Scientist: This site on bacterial DNA polymerase IV mixes arginines, hydrophobic side chains and exposed loop backbone. How can a small helical binder satisfy all three?

The target is: MTEEQDLAQIIRQAPNSRSSLPVSKLRGVPPRVRMALKARRISSCGQLLRAAGKAEWRASLAELTGIDPALLTTLVQRADMSRIRGVGAIFGMMLEDLGIRDVQTLAVQDPAELHERLRRYNQRMRLARRSPTPEEVADWIAQARQLEPLVTY

The starting minibinder is: SPEAFARIREEFREVLAAFQERNPEGHRRFREAAAELLAKRRASGSQTIPDMMADVHAAFQEAAGGGDTRSEDVVEFAMPHRYFMQELQ

Predicted starting complex, target first:
Amino acid sequence: MTEEQDLAQIIRQAPNSRSSLPVSKLRGVPPRVRMALKARRISSCGQLLRAAGKAEWRASLAELTGIDPALLTTLVQRADMSRIRGVGAIFGMMLEDLGIRDVQTLAVQDPAELHERLRRYNQRMRLARRSPTPEEVADWIAQARQLEPLVTY
Amino acid sequence: SPEAFARIREEFREVLAAFQERNPEGHRRFREAAAELLAKRRASGSQTIPDMMADVHAAFQEAAGGGDTRSEDVVEFAMPHRYFMQELQ
């Protein structure tokens, strides 16, 4: 095994890189909120989920930082959903509008039913150039079913 | 409500001003496409507001997407567009 092959193996075994997504890449993070979180060493979605996934810890963080609790819950949910590959910001917005705001909720969806709901929603709202395919939706749900629930209420 | 539409119009203005700063050519293309869409709707005498807005949004996606690029501008426009469509219900 070459050192490059060994490094590639180590990288594959590293924690899921989706956890390293900066909080600043989430939709709807005001600059003051991003800075308040950064001051507490929270700059990635993984860090946000560890600090505020549990309802009690999220409530404490909101009090400590002065962040609106409803906004903090929304950001934690978006961080949770960012663990799903292939969703993107527009498809994520559609899911939120249909009430699917965390991985646990996505995991219990029926793939064919969710695909049809998203298709009808996008036909009416025209948010995306194309609706997600049945295969994409099934893949999102399959990913969600393999992930630990991290957000409590 | 008139207050909600006023806020939505202001948000569109802000999004379009930021888009113009980042991509003046895309902004010009969007303004031309939107003006053409509005002129066609006016001339035909048959307009539904939701359909017109969906066409304007599609025109923005085309102008901001610039062919093969994904654009943060598309996401920013989608937000007030979503509010607009919800308010019409």

Colleague: The structures and outcomes here are all computed, with no binding measurements behind them. Each trial is compared with the baseline, the best design so far.

Scientist: Trial 1 makes A54L and D55N in the binder's third helix. What happens?

Colleague: The pair is predicted to be deleterious. A54 originally rests against target R126, which D55 only grazes. The variant cannot be placed reliably. Leucine may crowd the arginine, or the lost negative charge may matter.

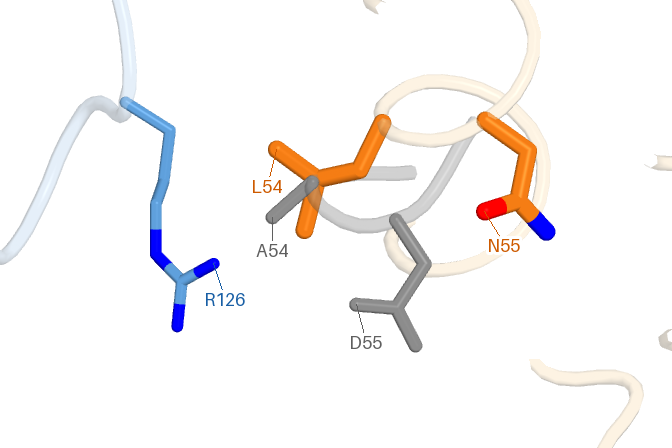
A54L and D55N beside target R126, with old side chains gray, new ones orange and target residues blue. These views use one predicted model apiece and draw its polar contacts as dashes; a bond that most other predictions lack is treated as absent in the text.

Scientist: And trial 2, A54V with Q89D?

Colleague: It comes out behind in the prediction, again without a dependable pose. The binder's terminal Q89 only brushes target R124 and M125 beforehand. Both larger residues at binder position 54 accompany setbacks, suggesting limited room, but neither appears alone.

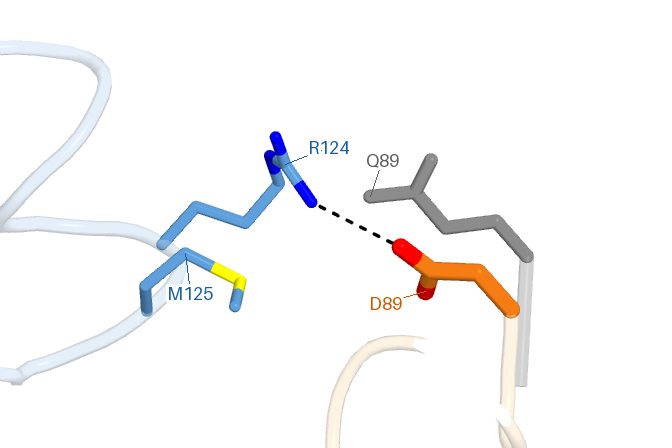
Q89D near target R124 and M125.

Scientist: Trial 3 combines R41F, Q86F and Q89E.

Colleague: Predicted affinity falls. In the baseline, R41 in helix 2 makes no consistent target contact, while Q86 in helix 4 skims target D97, Y121 and M125. The variant's placement is uncertain, so contacts don't explain the decline.

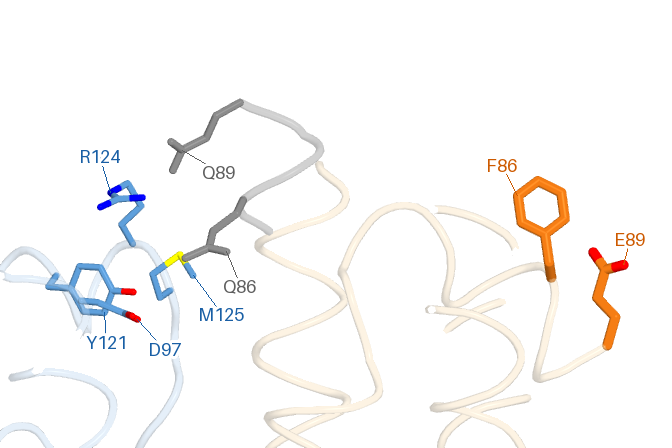
Q89E and Q86F, overlaid on the earlier pose, near target D97, Y121, R124 and M125.

Scientist: What about H57W, E62A and A78R in trial 4?

Colleague: They are computed to be unfavorable, with no trustworthy pose. Binder H57 ordinarily hydrogen-bonds to the target's R126 backbone and leans on its L127, while binder E62 forms a salt bridge with target R129. Binder A78 lightly touches target I90, M93 and L127, a hydrophobic patch that probably suits arginine poorly. Any of the three could be responsible.

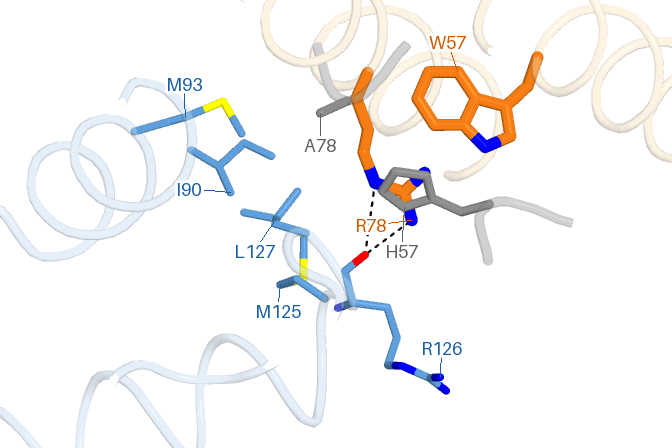
A78R and H57W among target I90, M93, M125, R126 and L127.

Scientist: Trial 5 brings Q61R, R82P and M85D.

Colleague: That set is expected to reduce affinity, and its docking is unresolved. Binder Q61 normally bonds to the target's L127 backbone beside R129. In helix 4, binder R82 pairs with target D97 and M85 lies against target M125. Charge repulsion, a proline-disrupted helix and a lost hydrophobic contact are all plausible causes.

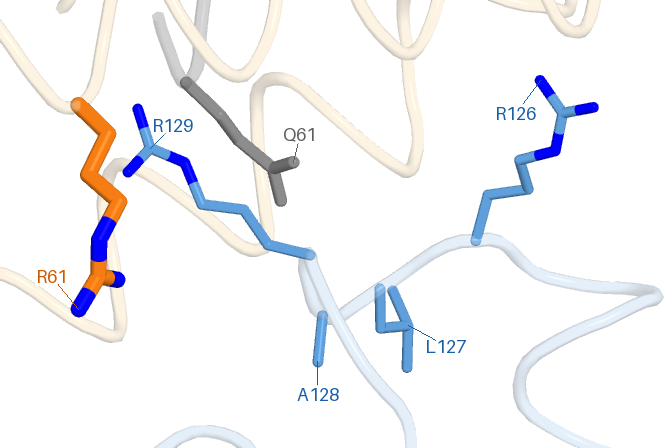
Q61R, overlaid on the earlier pose, beside target R126, L127, A128 and R129.

Scientist: Trial 6 makes R70D, in the loop before helix 4.

Colleague: Predicted affinity rises sharply, and this becomes the baseline. R70 has no consistent partner, whereas D70 nestles against target G88 and hydrogen-bonds to the backbone of target A89. Aspartate can accept a bond from a backbone NH, and removing a positive charge probably helps near so many arginines. Binder M79 also gains contact with target M93, and binder Q86 with target M125.

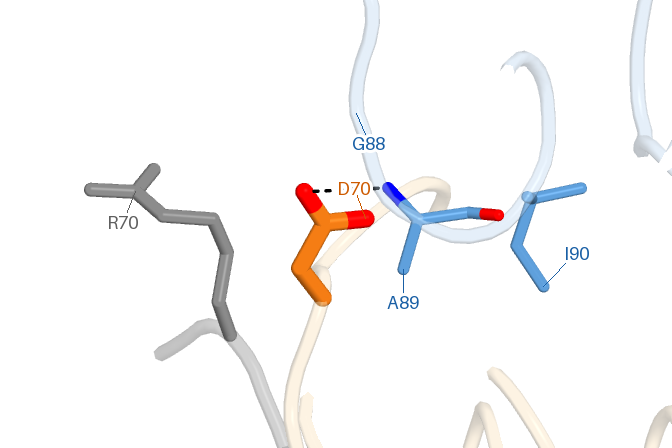
R70D near target G88, A89 and I90, with the old binder overlaid on the new pose.

Scientist: How does V75Q, in helix 4, fare in trial 7?

Colleague: It is predicted to be deleterious. Valine sits against target R27, while glutamine meets target A89 instead. A compact nonpolar side chain may fit better, since shielding an amide from water is costly without a compensating hydrogen bond.

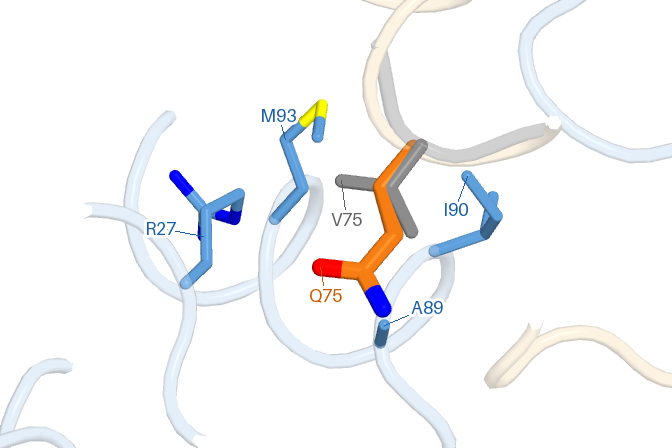
V75Q among target R27, A89, I90 and M93.

Scientist: Trial 8 pairs D51Y in helix 3 with H81W in helix 4.

Colleague: The prediction puts it behind. Y51 gives up the salt bridge that D51 makes with target R126. W81 keeps histidine's bonds to the target's M125 and R126 backbone and adds packing against R126 and L127, while binder T69 and V74 reach target I90. The lost charge pair may outweigh that extra packing.

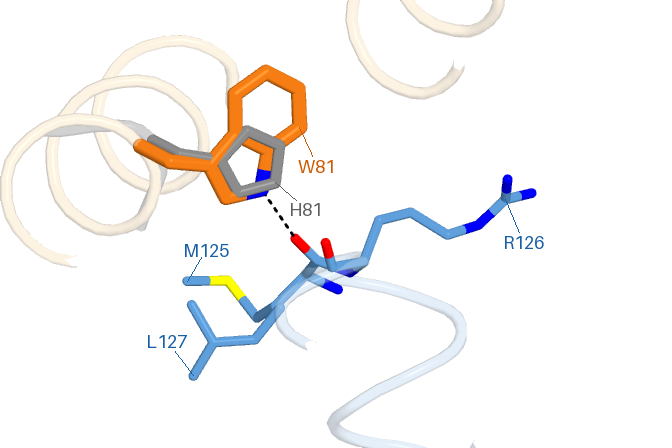
H81W beside target M125, R126 and L127.

Scientist: What do E62D and D70L do in trial 9?

Colleague: They are expected to reduce affinity greatly, and no reliable pose emerges. Leucine cannot reproduce D70's side-chain bond to the target backbone, and the shorter D62 may struggle to reach target R129. This trial cannot separate those effects.

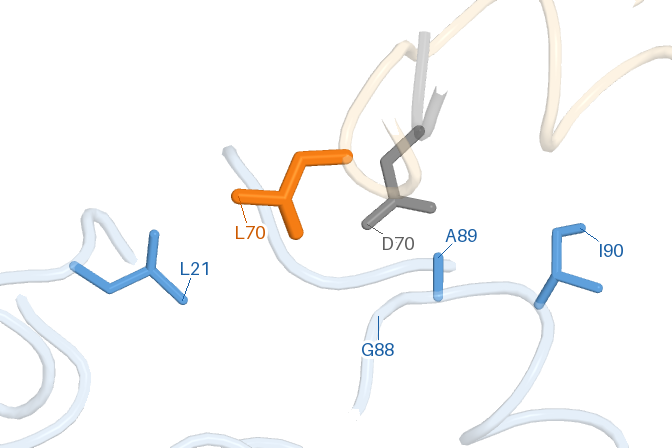
D70L near target L21, G88, A89 and I90.

Scientist: Trial 10 has G66Y, H81E and Q86V.

Colleague: The combination is computed to be strongly unfavorable. Beforehand, the binder's loop residue G66 grazes target R129, H81 bonds to target backbone, and Q86 rests on target M125. The variant's position is too uncertain to interpret, though losing glycine's flexibility or histidine's hydrogen-bond donor could hurt.

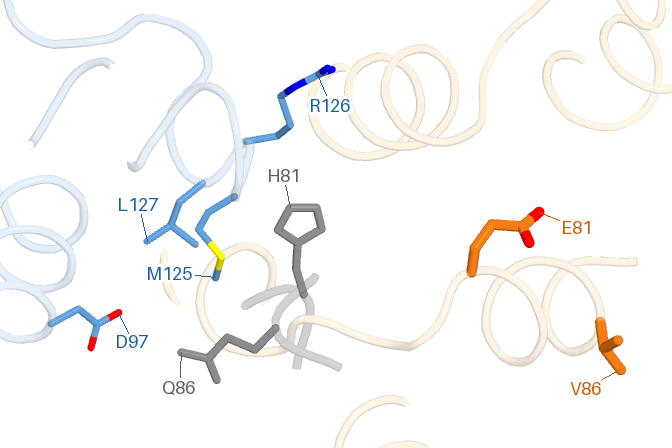
H81E and Q86V, overlaid on the earlier pose, near target D97, M125, R126 and L127.

Scientist: And T69D with H81Y, in trial 11?

Colleague: That comes out far ahead in the prediction, and both mutations carry forward. Binder T69 has no steady partner, but D69 lies against target R129, bringing opposite charges together. Y81 keeps the backbone bond to target M125, loses the one to R126, and settles against target L127. Binder D70 adds a bond to the target's I90 backbone. Either mutation, or both, could supply the gain.

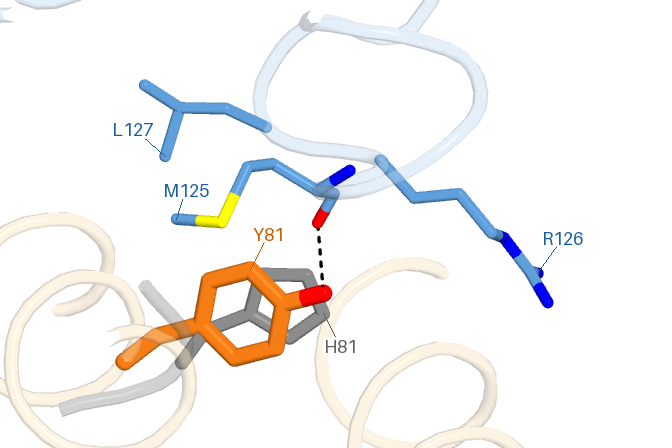
H81Y beside target M125, R126 and L127.

Scientist: Trial 12 makes D51E, Y83S and Q89E.

Colleague: Together they are predicted to be beneficial, giving a new baseline. Binder Q89's hydrogen bond and packing with target R124 become a salt bridge from E89. Binder position 51 only brushes target R126 either way, position 83 has no consistent contact, and R82 loses its packing against target L127. The new charge pair is a plausible explanation, but Q89E is never isolated and also appears in trial 3's setback.

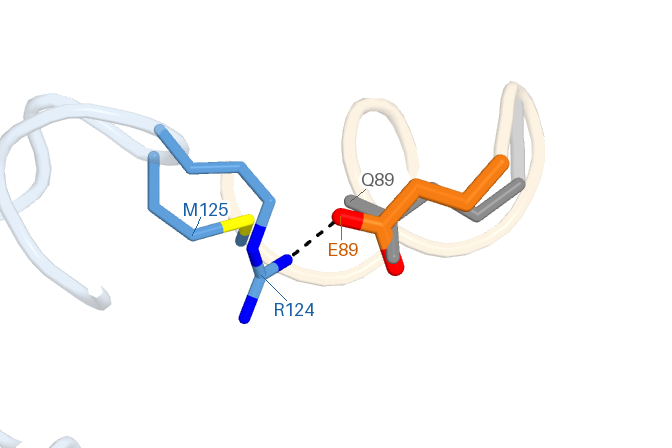
Q89E beside target R124 and M125.

Scientist: What follows from E51D, Q61R and M79Y in trial 13?

Colleague: Predicted affinity falls. Binder R61 loses glutamine's bond to the target's L127 backbone and puts positive charge beside target R129, a likely penalty. Binder D51 gains a salt bridge with target R126 as D55 loses its own. Y79 keeps methionine's contact with target R27 and adds M93. Binder V75 shifts from target R27 to I90, and D69 gains a bond to the target's R129 backbone, but the additions apparently don't compensate.

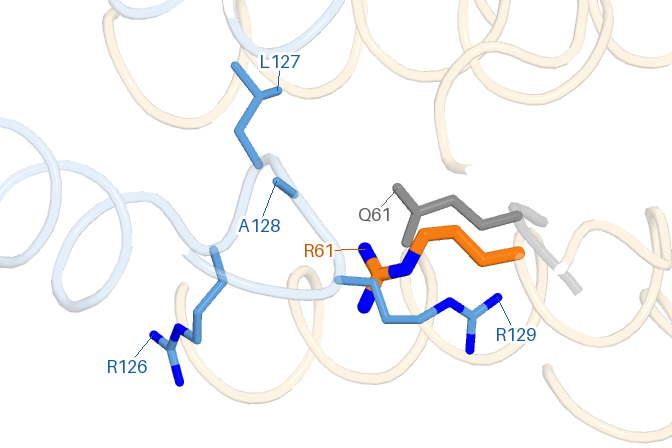
Q61R beside target R126, L127, A128 and R129.

Scientist: Trial 14 puts A78L and Q86S in helix 4.

Colleague: The pair is predicted to be strongly deleterious. L78 presses against target I90, M93 and L127, which alanine scarcely reaches. S86 loses glutamine's hydrogen bond to target D97 and only skims M125. Binder R82 regains target L127, but D69 loses its packing against target R129 and D70 its bond to target I90. The bulkier leucine may displace the binder's loop, though serine could share the blame.

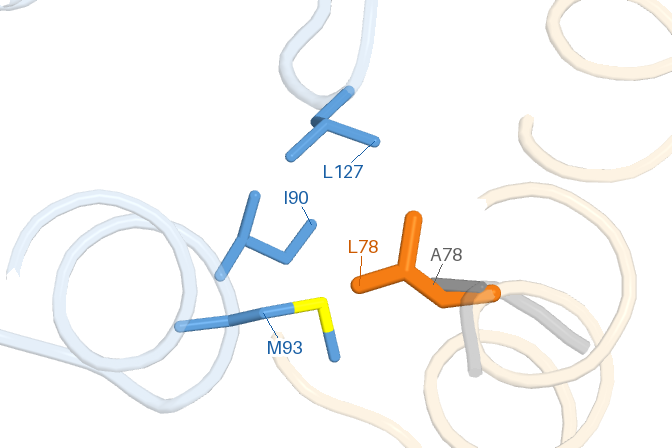
A78L among target I90, M93 and L127.

Scientist: Trial 15 makes D70L alone.

Colleague: It is computed to be unfavorable. Leucine merely grazes target G88 and A89, losing aspartate's bonds to the target's A89 and I90 backbone. Neighboring binder D69 also loses its salt bridge with target R129, suggesting that D70 holds this loop in place.

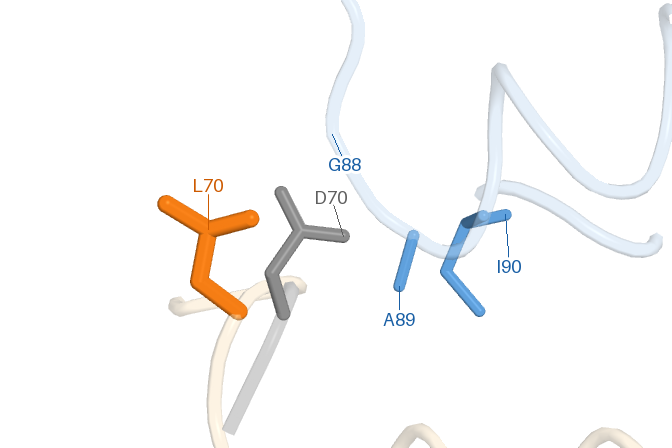
D70L near target G88, A89 and I90.

Scientist: Which design ranks highest overall?

Colleague: The one from trial 12, far ahead of the start in the prediction and with a confidently modelled interface. It carries D51E, T69D, R70D, H81Y, Y83S and Q89E.

Its sequence is: SPEAFARIREEFREVLAAFQERNPEGHRRFREAAAELLAKRRASGSQTIPEMMADVHAAFQEAAGGGDDDSEDVVEFAMPYRSFMQELE

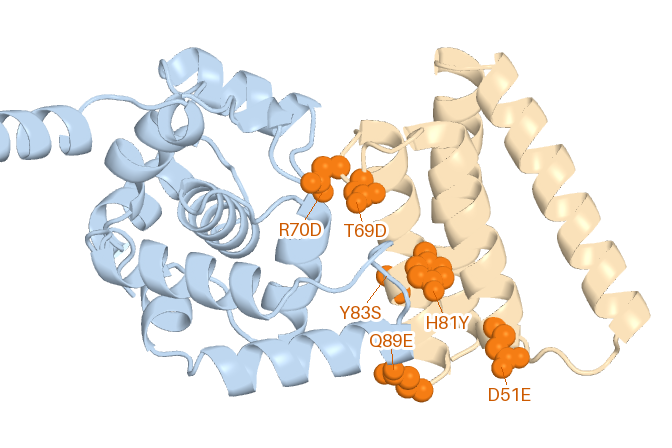
The whole final complex, with the target pale blue, the binder pale orange and side chains that differ from the start as orange spheres.

Scientist: So what does this target want from a binder?

Colleague: The predictions favor aspartate at binder position 70, bonding to the backbone of target A89 and I90; single mutations support this most directly. They also favor acids facing the target's arginines: binder D55 at R126, E62 and D69 at R129, and E89 at R124. Binder H57, Q61 and Y81 supply hydrogen bonds to the target backbone from M125 to L127, while binder R82 and Q86 engage target D97. Nonpolar packing comes from binder V75, M79 and M85.

The predictions disfavor arginine or leucine at binder position 70 and glutamine at 75. More tentatively, because those mutations come in combinations, they favor keeping binder positions 54 and 78 small, avoiding positive charge beside target R129, and preserving hydrogen bonds and salt bridges over adding bulk.